# Designing a minibinder against a Bacillales thioesterase domain-containing protein

The target is a thioesterase domain-containing protein from Bacillales.

Target sequence: MNHEIRVRVRFCETDMAGHINNTSYFIYLEEARGKFFQEVIPEELNSSGQFILASTKCDFVSQAYFGQELIVSSWVSHIGNSSFYFTHSIEAANTGERIADSEAVVVHFNYEAQKSETIPQHLRDALESHLVQNS

Starting binder: GKRFKNGIVAIVDVQERFAGGREVYEVEVYALKPDGKLLMLPSFKPISPFTGKPLPNKNYFDEMFDSLEEAKKYAEKYFNEVIKAVEELLQ

Here is the predicted structure of the unmutated complex.
């Protein structure tokens, strides 16, 4: 099941020509993951464990501009023992044009112990409800 | 937003964003020329509501607030200031 957020490109997120800065895409992706955690993963997850971004990549497909409304779609594409993968797509809200594609690896992490931890079953169940299988 | 007869448009936007693990409310206020590009407003010199000091001269206002009530208050304030600055430019 895809999770969506909408963002409107701020002027400070663009260069002087009004084109979005490449680094701004990562800001939107971080927002999308944060909203995903808030809305999809129960509050007790936020109180009992920590998720950290282990790696991410973003393919920039076409330009976006200040004032443009973007839709950031997110889904779980793989669930491992202590990690899971997001896949993201950024599209122009008015046209559906692909703007960017992204993947992110997120690790269930214990900051006190400084190591990864197995994803608890209730969190795994929540992530599985958003798992999208390629077919 | 407010459309002027010559095709200039003053825009105020309040959007919820998610930063630092919480909802924040971004206010952006500016004016556009008829071609859709940012209008330079020499008399628009916004003061930061957080520091009391002049914001960088970018001819627009863009700040984040922790409450929607404050965001709406300052959105109205700076929108009126941009409108006044456009009117002064046209006179």
């Amino acid at each position: 099941m895809n999770h969506e957020i909408r963002v409107r490109v701020r002027f400070c997120e663009t260069d002087m020509a009004g084109h979005i800065n490449n680094t701004s895409y990562f800001i939107y992706l971080e927002e999308a993951r944060g909203k995903f955690f808030q809305e999809v993963i129960p509050e007790e997850l936020n109180s009992s464990g920590q998720f950290i971004l282990a790696s991410t990549k973003c393919d920039f497909v076409s330009q976006a501009y200040f004032g443009q409304e973007l839709i950031v779609s997110s889904w779980v594409s793989h669930i491992g023992n202590s990690s899971f993968y997001f896949t993201h797509s950024i599209e122009a809200a008015n046209t559906g044009e692909r703007i960017a594609d992204s993947e992110a690896v997120v690790v269930h992490f214990n900051y006190e112990a400084q190591k990864s931890e197995t994803i608890p079953q209730h969190l795994r169940d929540a992530l599985e409800s958003h798992l999208v299988q390629n077919s | 937003g407010k459309r002027f007869k010559n095709g200039i448009v003053a825009i105020v936007d309040v959007q919820e964003r998610f930063a630092g693990g919480r909802e924040v409310y971004e206010v952006e206020v500016y004016a556009l020329k008829p071609d859709g590009k940012l209008l330079m407003l020499p008399s628009f010199k916004p003061i930061s509501p957080f520091t009391g000091k002049p914001l960088p001269n970018k001819n627009y206002f863009d700040e984040m607030f922790d409450s929607l009530e404050e965001a709406k208050k300052y959105a109205e304030k700076y929108f009126n200031e941009v409108i006044k600055a456009v009117e002064e430019l046209l006179q």

All structures and changes in binding described here come from computation, not from measurement.

## Strand 2 of the binder

The first variant, F18G, removes a binder ring that rests against Gly34, Lys35 and Gln38 on a target helix. Predicted binding is reduced, and no reliable bound arrangement emerges. Glycine offers no side chain to cover the helix, and its flexibility may also loosen the strand.

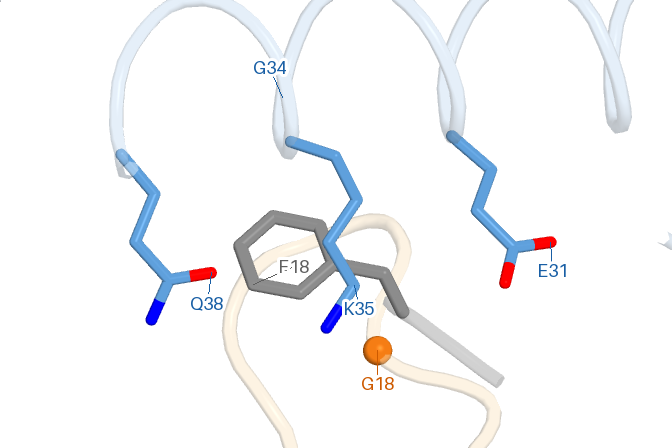
F18G beside target Glu31, Gly34, Lys35 and Gln38, with the old side chain in gray, the new one in orange and target residues in blue. Each close-up shows one of several predicted models, with close polar atoms joined by dashes; the text follows the consensus of the predictions, so the two can differ.

V14I adds a carbon to binder Val14, which has no steady contact with the target. Predicted binding improves, and this becomes the parent sequence, the one that further swaps are made on. Ile14 only grazes target Arg8, but the backbone of binder Phe18 gains a hydrogen bond to target Glu31, while binder Asp13 stops packing against Arg8. The benefit may come from a small shift in how the strand sits.

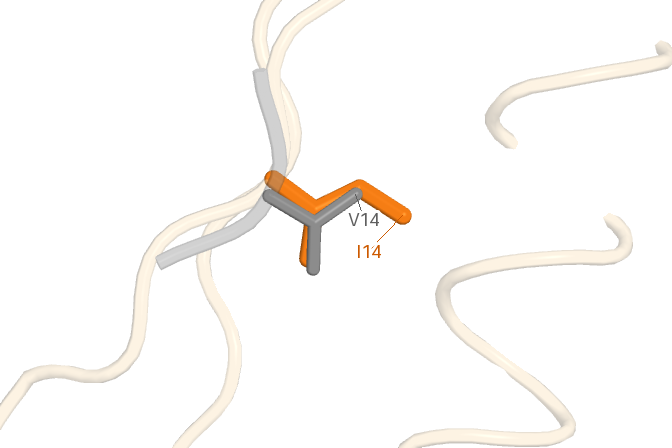
V14I, with no target residue near enough to draw.

Binder Gln15 lies against target Arg8 and hydrogen-bonds to its backbone. Q15N shortens it by one carbon, and predicted binding is sharply reduced. The complex is too uncertain to read, but the amide probably needs glutamine's reach to sit properly.

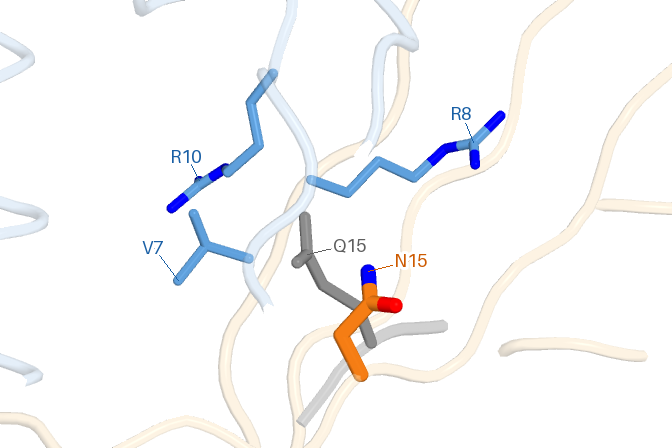
Q15N with target Val7, Arg8 and Arg10.

R17K alters a binder arginine that touches target Val7 and forms salt bridges with Glu13 and Glu31, despite the like charge of target Arg10 nearby. Predicted binding is greatly reduced, with no dependable placement of the binder. Lysine keeps the charge, so the likely loss is the broad guanidinium group, which can hydrogen-bond in several directions at once.

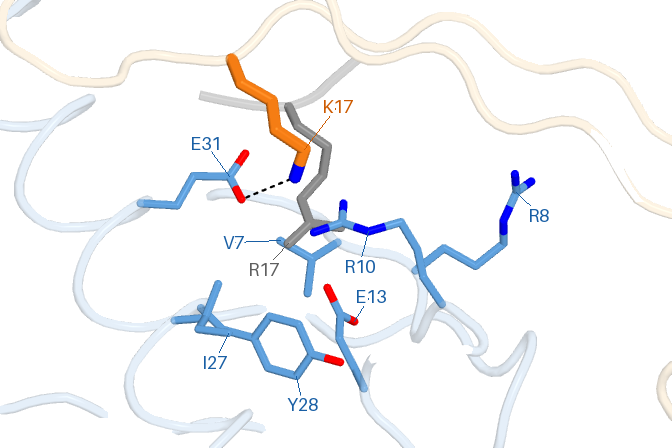
R17K with target Val7, Arg10, Glu13 and Glu31.

R17N/E26Y/L32F/L38I changes the same arginine along with binder Glu26, which pairs with target Arg10; Leu32, which has no steady contact; and Leu38, which leans on target Phe11. The result is a large reduction in predicted binding and no trustworthy complex. Losing Arg17 could be enough to explain it, though the swaps cannot be separated.

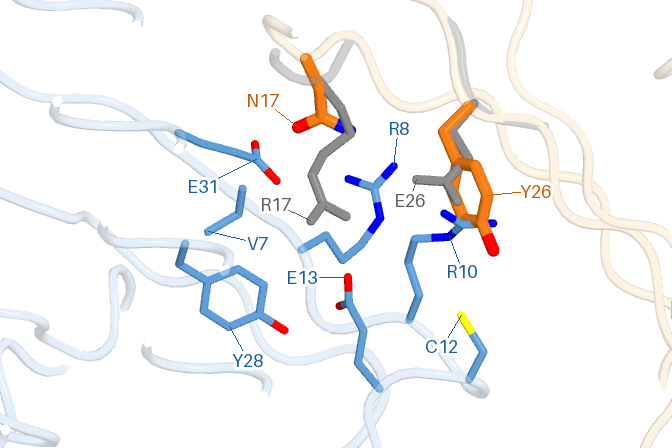
R17N and E26Y, laid onto the earlier design's pose, near target Arg10, Glu13 and Glu31.

Q15E keeps the length of the binder glutamine that contacts target Arg8 but turns its amide into an acid. Predicted binding is strongly reduced, and the binder's position is unresolved. Although an acid beside an arginine looks attractive, a carboxylate cannot donate a hydrogen bond, which may be what the target backbone needs here.

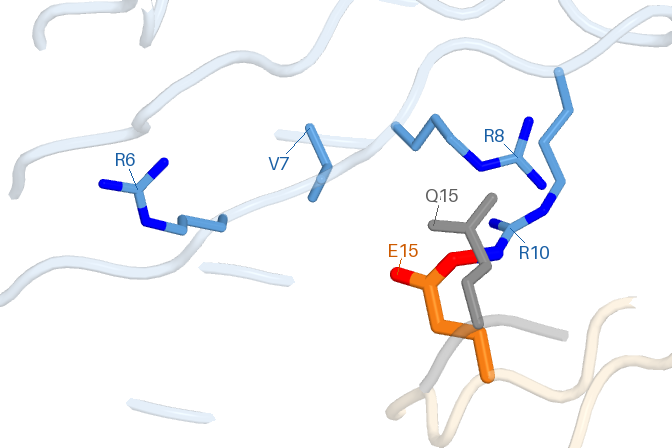
Q15E with target Arg6, Val7, Arg8 and Arg10.

## Around the target's Arg10 and Glu31

E26A trims a strand 3 glutamate of the binder that packs against target Arg10 and forms a salt bridge with it. Predicted binding is improved, and the swap joins the parent sequence. Ala26 still touches Arg10, without the ion pair. With binder Glu28 and Asp62 also close to that arginine, removing an acid may relieve crowding or repulsion.

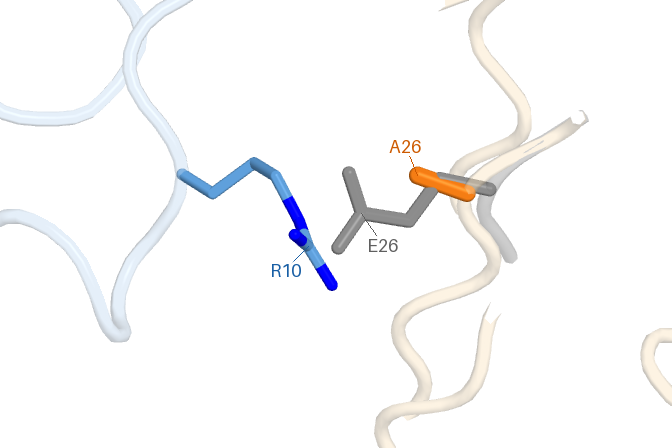
E26A next to target Arg10.

In this parent, binder Arg17 packs against target Val7 and Glu31 and still bridges Glu13 and Glu31. R17Y puts an aromatic ring in its place. Predicted binding is heavily reduced, and no clear binding mode appears. Tyrosine has bulk and a hydroxyl, but presumably cannot satisfy the target's glutamates without a positive charge.

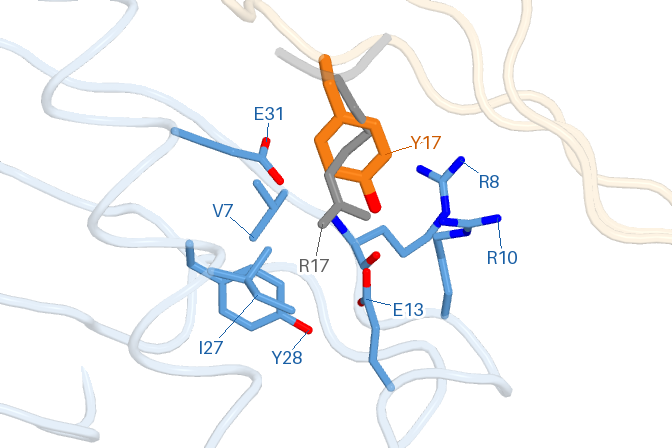
R17Y, laid onto the earlier design's pose, with target Val7, Glu13, Tyr28 and Glu31.

R17L offers the same site, between target Val7 and the glutamates, a purely hydrophobic side chain. Again predicted binding is greatly reduced, leaving no contacts that can be trusted. Together, the variants at this position suggest that it needs both the charge and the shape of arginine.

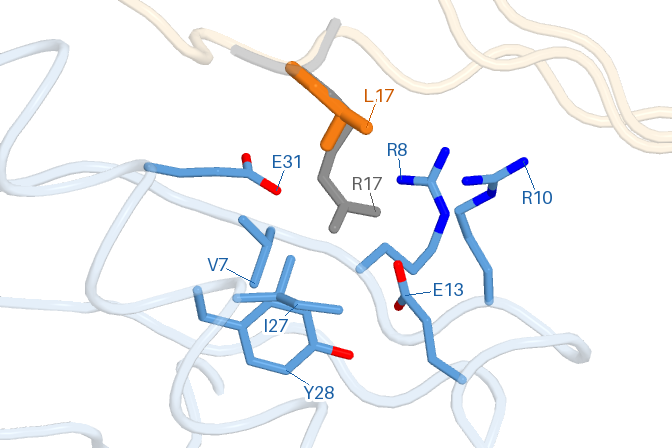
R17L, laid onto the earlier design's pose, with target Val7, Glu13, Ile27 and Glu31.

F18I/A26Y/L38I/K58F changes binder Phe18, which covers the target helix from Glu31 to Gln38; Ala26, against target Arg10; Leu38, against target Phe11; and Lys58, which has no steady contact. This variant reduces predicted binding. Tyr26 and Ile38 keep their predecessors' partners, and Phe58 finds none. Ile18 touches Glu31 and Lys35 but loses Gly34, Gln38 and the backbone hydrogen bond, and binder Glu23 loses its hydrogen bond to target Gln38. Poorer coverage of the helix is a plausible cause, but no swap is isolated here.

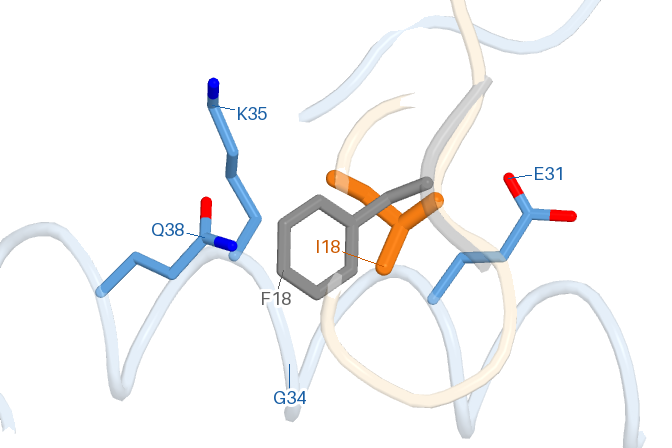
F18I against target Glu31, Gly34, Lys35 and Gln38.

Binder Glu28 packs against target Arg10 and hydrogen-bonds to the backbone of target Phe11. With E28D, predicted binding improves, so the parent sequence now carries Asp28. The shorter acid gives up the hydrogen bond and forms a salt bridge with Arg10, while binder Asp62 loses its own. Arg10 seems better served by an acid at this spot, so placement may matter more than the amount of negative charge.

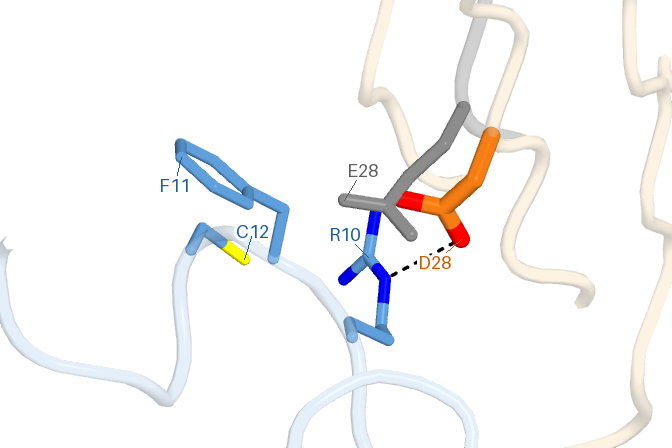
E28D with target Arg10, Phe11 and Cys12.

## The rim of the interface and its neighbors

E23D shortens the binder acid that forms a salt bridge with target Lys35 and a hydrogen bond with Gln38. Predicted binding is essentially unchanged, and the parent stays as it is. Asp23 keeps both interactions, although binder Phe18 slips off Gln38. Those long, flexible target side chains can probably adjust to either acid.

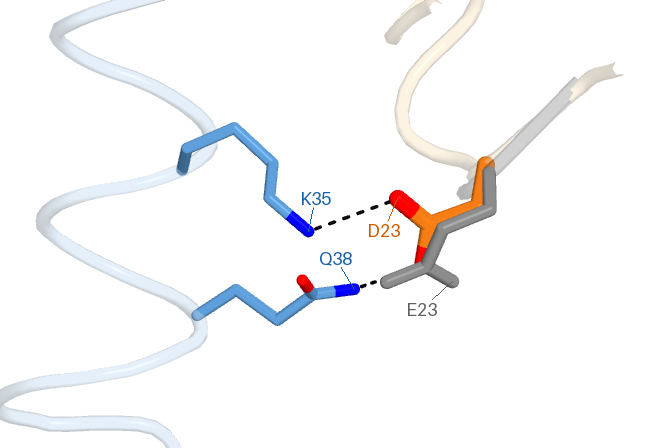
E23D with target Lys35 and Gln38.

F50I falls in a binder loop, at a residue with no lasting target contact. It leaves predicted binding about the same and is not kept. Ile50 makes no steady contact either, and a new hydrogen bond from binder Tyr60 to the backbone of target Phe11 brings no evident gain.

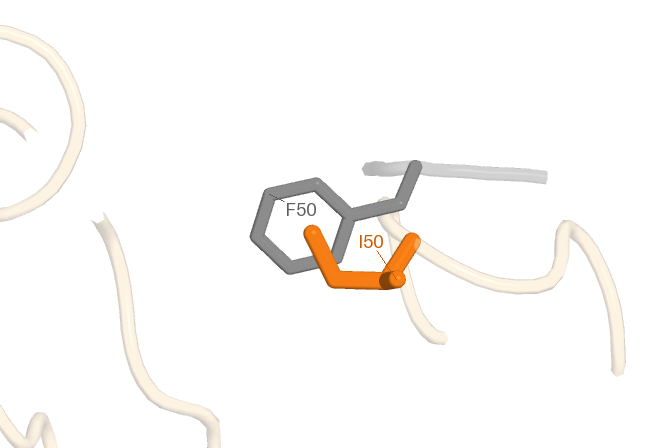
F50I, with no target residue close enough to show.

On strand 4, binder Met64 packs against target Arg10, and M64E replaces it with an acid. Predicted binding is largely unchanged, so the parent keeps methionine. Glu64 forms a salt bridge with Arg10 in place of the packing, apparently an even trade.

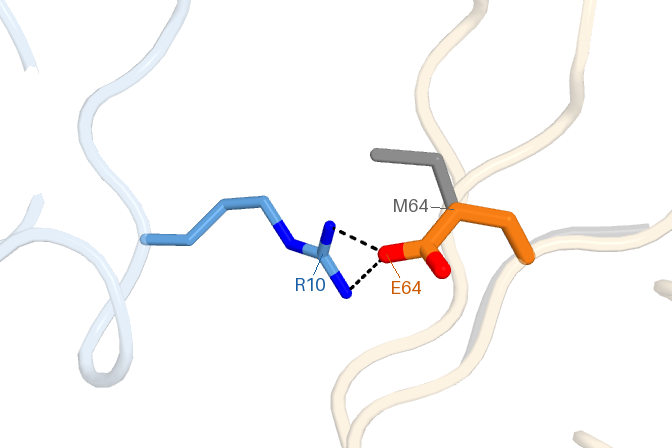
M64E beside target Arg10.

L38V shrinks the binder loop residue that rests on target Phe11. There is no appreciable change in predicted binding, and the swap is not carried forward. Val38 still reaches Phe11, and binder Tyr60 now also touches target Phe66. This hydrophobic patch seems tolerant of a smaller side chain.

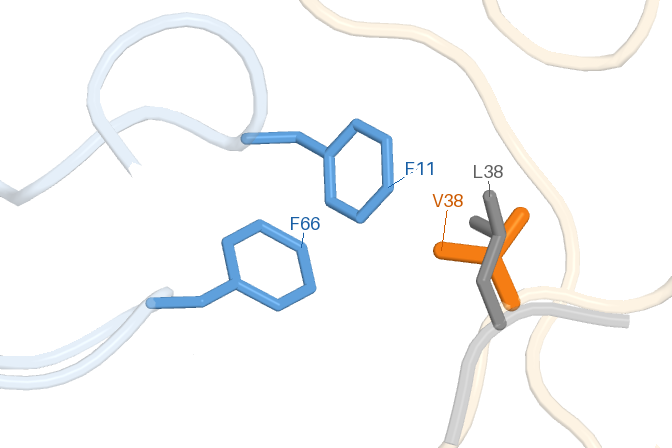
L38V with target Phe11 and Phe66.

Q15N returns on the current parent, where binder Gln15 still packs against target Arg8 and bonds to its backbone. Predicted binding is once more sharply reduced. This time the contacts can be read: Asn15 keeps the hydrogen bond but loses the packing, and binder Glu23 loses its bond to target Gln38. The shorter side chain may make its bond only by pulling the binder out of its preferred position.

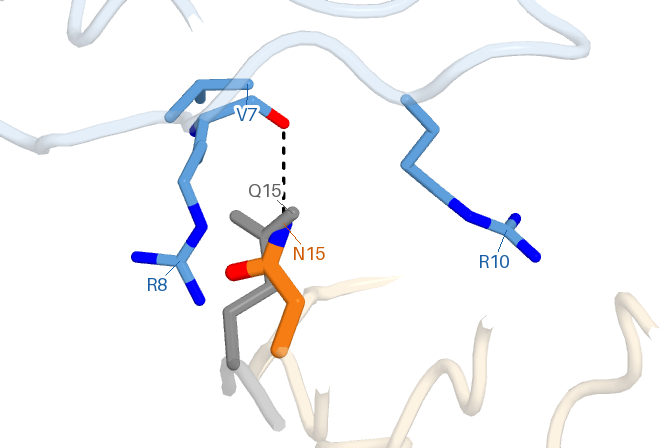
Q15N shown with target Val7, Arg8 and Arg10.

I11E/E23D/V27T/M64E combines swaps at binder Ile11, which has no steady contact; Glu23, paired with target Lys35 and Gln38; Val27, which just brushes target Arg10; and Met64, which packs against it. Predicted binding is improved, and all four enter the parent sequence. Asp23 keeps its partners, Glu64 bridges to Arg10, and binder Phe18 leaves Gln38, as with the single swaps. Glu11 has no steady contact, and Thr27 remains marginal. Since E23D and M64E were each neutral alone, the gain may come from the other swaps or from the combination; the contacts do not explain it.

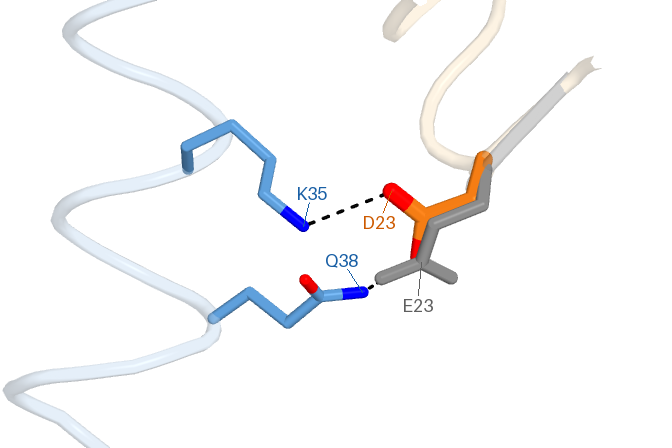
E23D, one swap of this variant, with target Lys35 and Gln38.

L89F enlarges a residue on the binder's helix that has no steady contact with the target. Predicted binding is effectively unchanged, and the parent is retained. Phe89 finds no partner either, probably because it lies away from the interface.

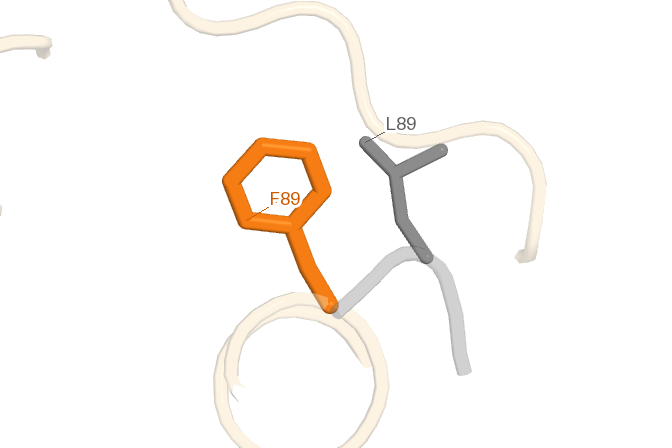
L89F, with no target residue within drawing range.

## What the target wants from a binder

The best design carries I11E/V14I/E23D/E26A/V27T/E28D/M64E. Its predicted binding is greatly improved over the start, and its interface is modelled with confidence.

Final binder: GKRFKNGIVAEVDIQERFAGGRDVYATDVYALKPDGKLLMLPSFKPISPFTGKPLPNKNYFDEEFDSLEEAKKYAEKYFNEVIKAVEELLQ

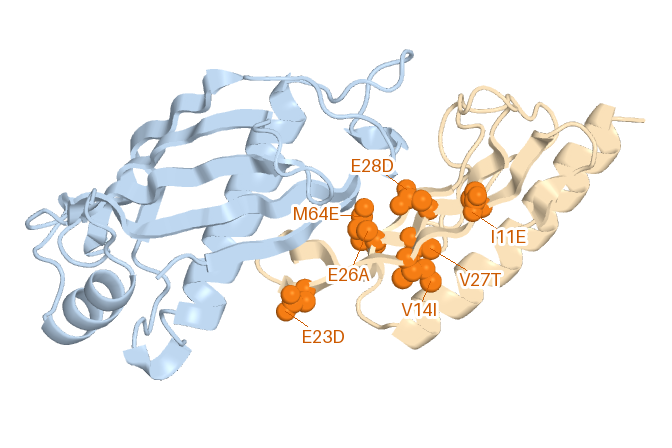
The whole final complex, with the target in pale blue, the binder in pale orange and side chains that differ from the start as orange spheres.

The predictions favor keeping the central residues of the binder's strand 2. Position 15 wants glutamine, with the reach and neutral amide to lie along target Arg8 and bond to its backbone. Position 17 wants arginine, bridging target Glu13 and Glu31 while packing against Val7 and Tyr28. Position 18 does best with phenylalanine spread over the target helix around Gly34, and isoleucine is preferred to valine at nearby position 14.

Around target Arg10, the predictions favor a small residue at binder position 26 and aspartate at 28, with methionine or glutamate at 64. Either acid serves at position 23, facing target Lys35 and Gln38. Binder Leu38 and Tyr60 supply hydrophobic contact with target Phe11, as Tyr30 does with Phe66, and valine is tolerated at 38.

The predictions argue against replacing binder Gln15 or Arg17, even with close chemical relatives, and against stripping the side chain from position 18. They also caution against adding salt bridges for their own sake: at target Arg10, removing one helps, relocating one helps, and adding one alone makes little difference.